Researcher: The target is a DUF3775 domain-containing protein from Rhodobacterales.

Target sequence: MIEISPSKVARIIIRARTLDAKTGRWDTPMDDAEADSILESRPSDATEDELRSYISDLNSDEQASLVAIMWIGRETYTADDLDEAIETAKAEATAPTEDYLLGIPMLSDYLSAGLDELGYDTEELIDDHLK

Starting minibinder sequence: PSDAEIERAVKREAEALFRAGRRRELKRLLRRARAEFRRTKEPVYRRVLVFIGDLVDELEEAQ

Predicted starting complex, target first:
Amino acid sequence: MIEISPSKVARIIIRARTLDAKTGRWDTPMDDAEADSILESRPSDATEDELRSYISDLNSDEQASLVAIMWIGRETYTADDLDEAIETAKAEATAPTEDYLLGIPMLSDYLSAGLDELGYDTEELIDDHLK
Amino acid sequence: PSDAEIERAVKREAEALFRAGRRRELKRLLRRARAEFRRTKEPVYRRVLVFIGDLVDELEEAQ
């Protein structure tokens, strides 16, 4: 059983998607107009810092569940392996969880897939946050 | 074989598969490492399965 509220995971997914959209959009443009975006949208600094702080403020049980959900979505573990994935996240925690997770470009996709595999209605959870 | 020998051999194989873009084979190696950890409970297999998982993530990033 995950020890993090699925609602908190959904919030993280939404913020990670925002970060991914800015990064992907940033990597795509070849126009001079996108040079001005550097000044407007130090977005990786502010958005990433806010998400980093949110993850770091989670307790260790919540952080381990968050990593386990990501690993299930990444297929490192299956949903049947949830308890083992949580134990591994605790045992192999050598870096701050926020640093590990924010180094993963596909974080939002993995978290969404992991929640789905665990039987949650991820789209409904996300829609609830967007209301 | 010693834990150090296991770790070195598995990581070497994983890195070779990663460099070759052999996604299915890398995932198969991950599943083998996970199965060995479940069977033996030896920490070395836990370490290598996390390592392989991170390499799979890097490989799928280009997808």

Modeller: Every structure and outcome here is a computational prediction, with no experimental confirmation.

Researcher: Does the binder mutant L49T+E61R lose affinity for the target?

Modeller: No, it gains a great deal of predicted affinity and becomes the current lead. The starting binder has no reliable placement on the target, whereas this mutant docks with both new helix 3 residues in contact: T49 against target Y77, and R61 against target P105. A smaller side chain at 49 may fit better, and a positive charge at 61 may suit this acidic target, but the pair leaves their contributions unresolved.

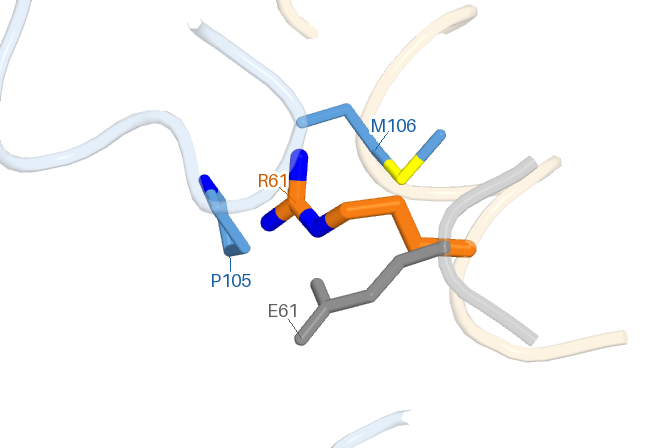
E61R beside target P105 and M106, with the old side chain gray, the new one orange and target residues blue. Dashes in these pictures mark polar contacts in a single prediction; the discussion ignores those that don't recur across predictions.

Researcher: Which direction does binding move with R46N?

Modeller: Downward, in the prediction. On binder helix 3, R46 hydrogen-bonds to target T88 and lies against T88, A91 and E92. Asparagine keeps that hydrogen bond, adds another to target Y77 and touches E84, but leaves A91 and E92. Binder V50 also loses target E92. The new polar contacts apparently do not repay the lost packing.

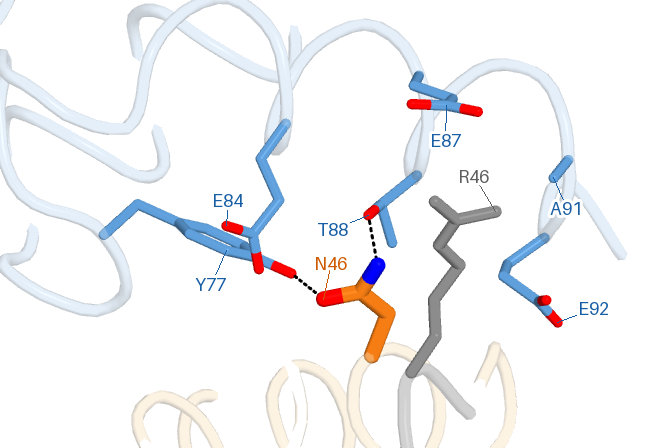
R46N with target Y77, E84, E87, T88, A91 and E92.

Researcher: Is V50S+G53W a stronger or weaker binder than the current lead?

Modeller: Much weaker, as modelled, with no dependable docked arrangement. In the lead's helix 3, V50 rests against target W71 and E92, while G53 just grazes target R74 and T76. Serine gives up nonpolar surface, and tryptophan adds bulk where there may be little room. Either could be responsible.

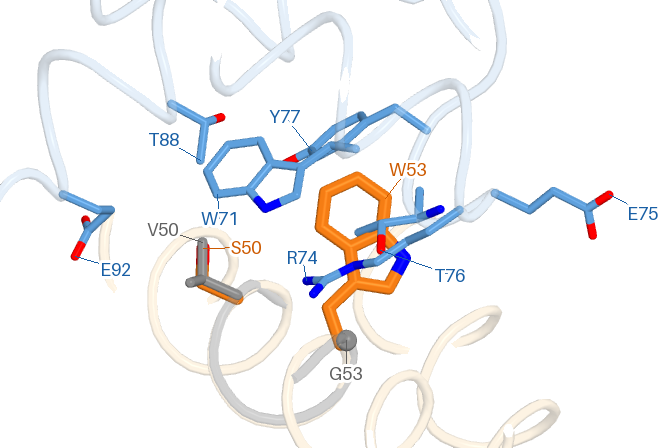
V50S+G53W laid onto the lead's pose, with target W71, R74, T76 and E92.

Researcher: Does R46F lose affinity?

Modeller: Yes, predicted affinity falls sharply, and the binder's placement becomes uncertain. Phenylalanine cannot make arginine's hydrogen bond to target T88, but shape may matter more: a rigid ring could crowd target T88, A91 and E92, where a flexible chain can bend aside.

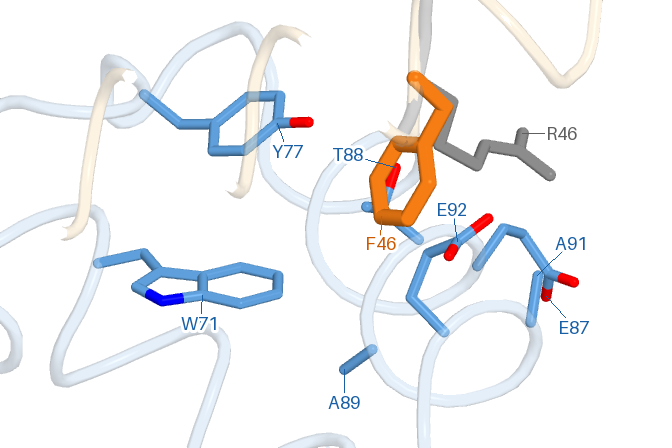
R46F superimposed on the lead's pose, with target T88, A91 and E92.

Researcher: Which way does binding go with F37N?

Modeller: Steeply downward in the prediction, leaving no convincing complex. F37, on binder helix 2, lies against target E84. Its ring probably covers the nonpolar stem of that glutamate, which a small polar asparagine would do poorly.

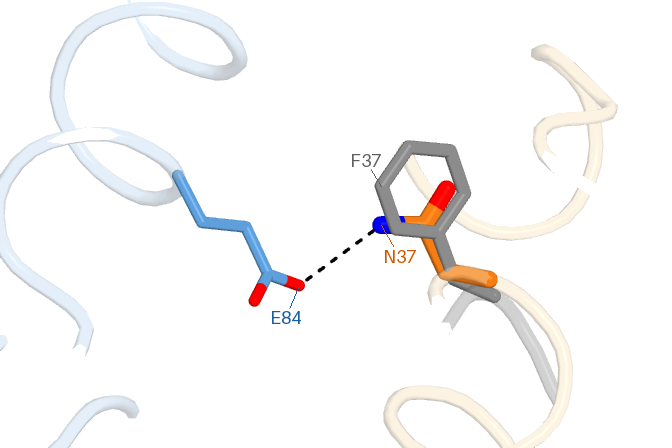
F37N beside target E84.

Researcher: Is R46D+V50H stronger or weaker than the current lead?

Modeller: It is predicted to be far weaker, and no clear binding mode remains. Aspartate replaces the arginine lying along target T88, A91 and E92, bringing negative charge near a glutamate. Histidine puts a larger, more polar group where valine meets target W71 and E92. Both are plausible liabilities, and this mutant does not separate them.

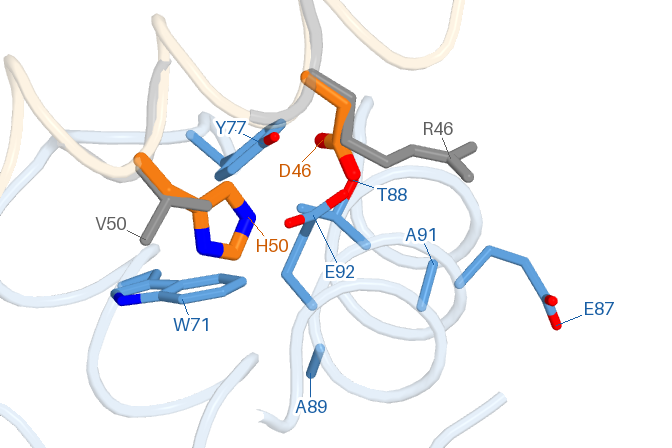
R46D+V50H laid onto the lead's pose, with target W71, T88, A91 and E92.

Researcher: Does R47K+R61G lose affinity for the target?

Modeller: Yes, computed affinity is lost. On binder helix 3, lysine at 47 touches target E92 as arginine does, while glycine at 61 gives up the contact with target P105. That suggests R61G as the cause, especially as glycine also tends to loosen helices, but a cost from R47K cannot be excluded.

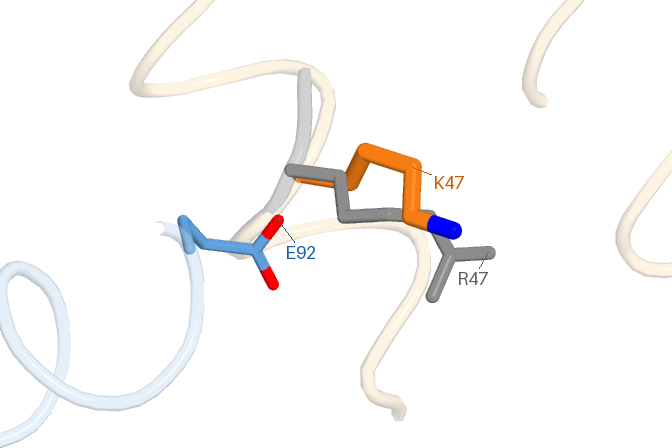
R47K beside target E92.

Researcher: Which direction does binding take with R34S+R47N?

Modeller: Far downward, as modelled, with no trustworthy placement. R34, on binder helix 2, hydrogen-bonds to the backbone of target T76, leans on Y77 and forms a salt bridge with D81. Binder R47 lies against target E92. Both replacements are shorter and uncharged, so lost reach and lost attraction to the acidic surface may each contribute.

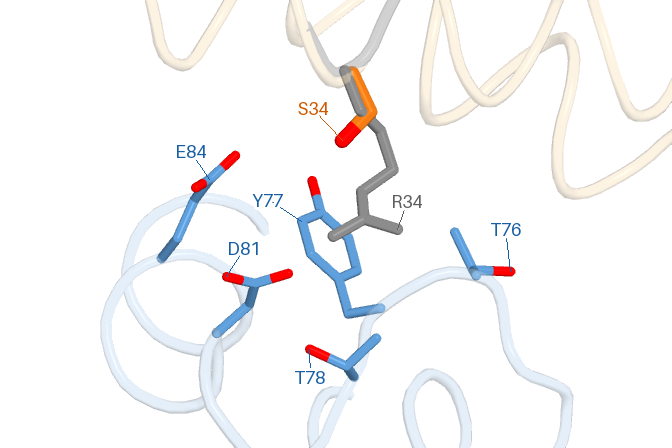
R34S overlaid on the lead's pose, with target T76, Y77, D81 and E84.

Researcher: Is T49M+D57Q a stronger or weaker binder than the current lead?

Modeller: Much weaker by prediction, and the docking becomes unreliable. In the lead's helix 3, T49 meets target Y77, while D57 sits against target R74 and Y110 and hydrogen-bonds to that tyrosine. Methionine may be too long for its site, and glutamine removes a negative charge beside target R74. Neither can be blamed individually.

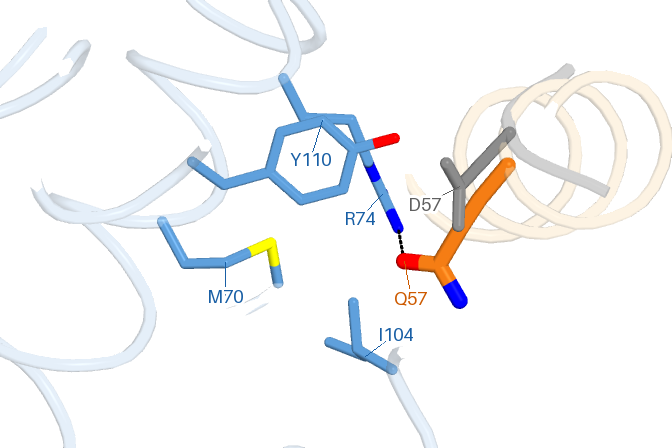
D57Q with target M70, R74, I104 and Y110.

Researcher: Does L30R+R38K lose affinity?

Modeller: Yes, a large loss is predicted, with no well-defined complex. On binder helix 2, L30 touches target T76 and R38 forms a salt bridge with target D81. Arginine at 30 puts charge into a packing contact, while lysine at 38 keeps the charge but changes its reach and geometry. The contacts do not reveal which matters more.

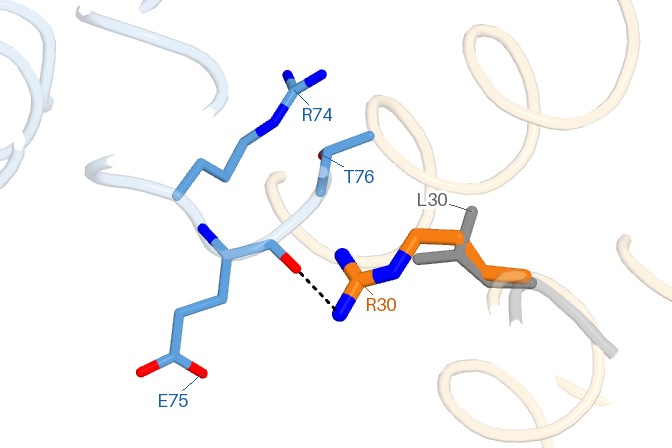
L30R with target R74, E75 and T76.

Researcher: Which way does binding move with R34T alone?

Modeller: Sharply downward in the prediction, and the binder has no settled position. Threonine cannot replace the salt bridge to target D81 and is probably too short to reach T76 and Y77. Changing this arginine alone is enough to undo the modelled interface.

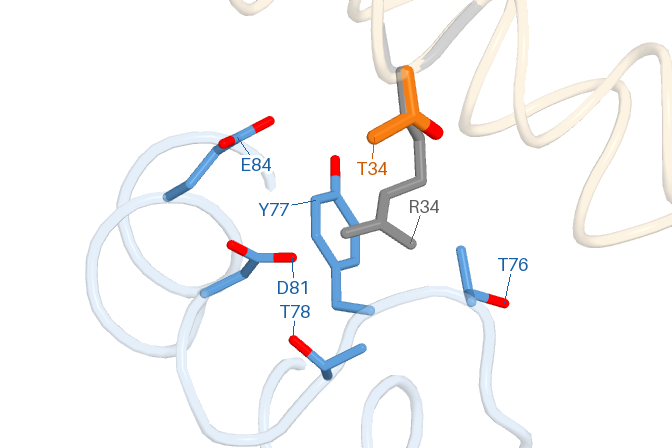
R34T laid onto the lead's pose, with target T76, Y77, D81 and E84.

Researcher: Is E60R stronger or weaker than the current lead?

Modeller: Stronger, as predicted, so E60R joins L49T+E61R in the current lead. E60, near the end of binder helix 3, makes no consistent contact, whereas arginine hydrogen-bonds to target Y110. That bond may explain the gain, perhaps helped by the charge reversal facing an acidic protein.

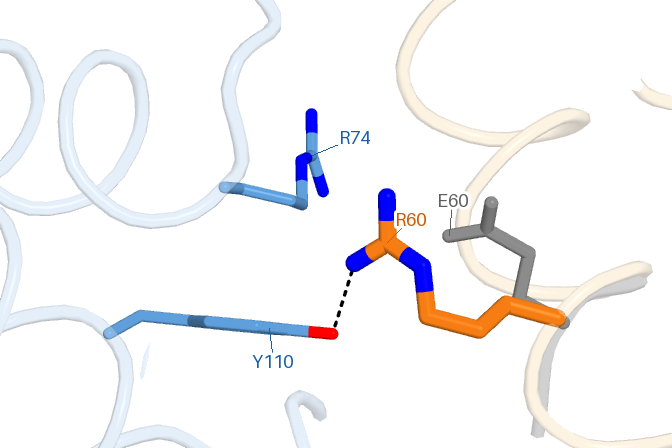
E60R with target R74 and Y110.

Researcher: Does R47I lose affinity for the target?

Modeller: Yes, modelled affinity drops. Binder R47 lies against target E92, which isoleucine only brushes. A long, positive side chain seems a better partner for that glutamate than a branched hydrocarbon.

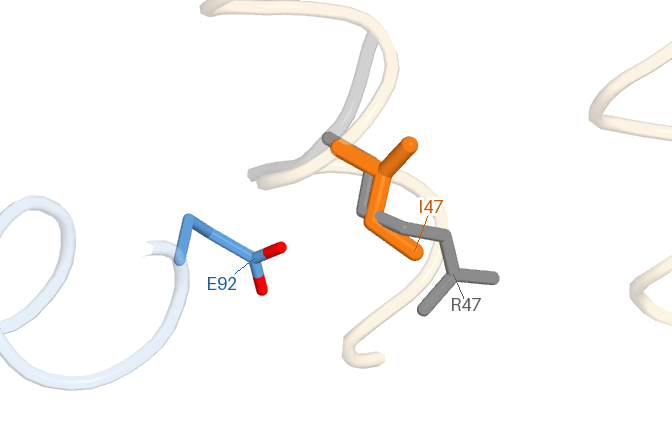
R47I beside target E92.

Researcher: Which direction does binding move with R34D?

Modeller: A long way downward by prediction, with no credible docking. The arginine that engages target T76, Y77 and D81 gives way to a short acid, which D81 and E84 probably repel. Since neutral threonine also fares badly, losing arginine may be explanation enough.

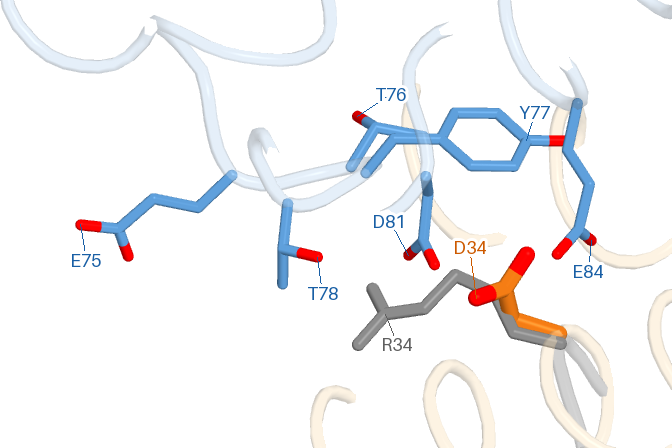
R34D superimposed on the lead's pose, with target T76, Y77, D81 and E84.

Researcher: Is R46A a stronger or weaker binder than the current lead?

Modeller: Much stronger in the prediction, and the mutation is carried forward. Alanine gives up arginine's hydrogen bond to target T88 and its contact with E87, yet still nestles against T88, A91 and E92.

Binder helix 2 changes partners too. R34 gains a salt bridge with target E84, and F37 moves from target E84 to E87 and T88, while L30 leaves target T76 and R38 loses its salt bridge with target D81. A small, nonpolar, helix-favoring residue may let the binder settle in a way that arginine, asparagine and phenylalanine do not.

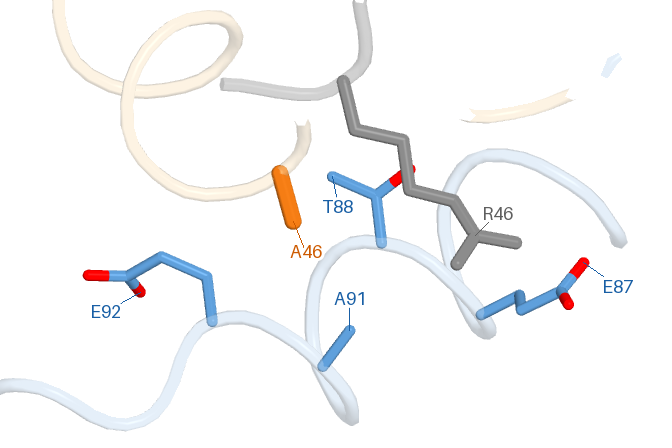
R46A with target E87, T88, A91 and E92.

Researcher: Does T49V lose affinity?

Modeller: No, predicted affinity is about the same, and the current lead keeps threonine. Binder T49 now only skims target Y77 and T88, while valine rests against T88. The side chains are similar in shape, which suggests that the hydroxyl matters little here.

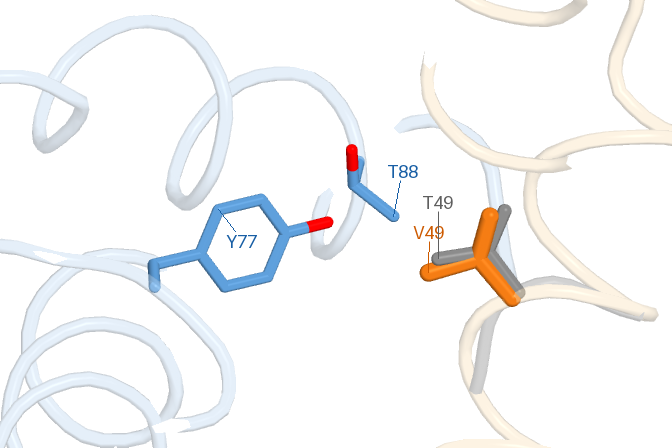
T49V with target Y77 and T88.

Researcher: Which design ranks best overall?

Modeller: The mutant R46A+L49T+E60R+E61R, which has a confidently modelled interface and is predicted to bind far better than the starting design.

Its sequence: PSDAEIERAVKREAEALFRAGRRRELKRLLRRARAEFRRTKEPVYARVTVFIGDLVDELRRAQ

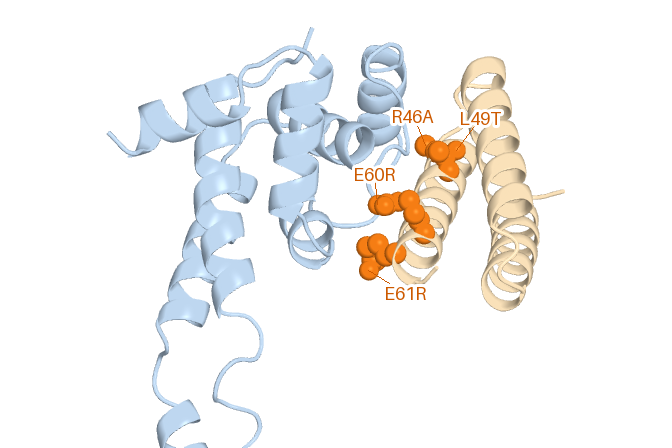
The whole final complex, with the target pale blue, the binder pale orange and side chains that differ from the start as orange spheres.

Researcher: What does this target want from a binder?

Modeller: The predictions favor long, positive side chains facing its acidic patch. Binder R34 pairs with target D81 and E84, binder R38 with target E84, and binder loop residue K41 with target E87. Of these, R34 has the clearest support, and K41 is untested. Beside them, the predictions favor keeping the ring of F37, which covers target E87, T88 and A91.

On binder helix 3, they favor a small alanine at 46, arginine at 47 against target E92 and T94, either threonine or valine at 49, and arginine at 60 reaching target Y110. Nonpolar V50 meets target W71, E92 and Y100, acidic D57 meets target R74 and Y110, and R61 meets target P105, though these positions are only changed in paired mutations. Binder D54, also untested, forms a salt bridge with target R74 and a hydrogen bond to Y100.

The predictions disfavor short neutral or acidic residues at 34, a small polar residue at 37, asparagine or a bulky ring at 46, and isoleucine at 47. They also caution against judging by hydrogen bonds alone, since the preferred side chain at 46 makes none.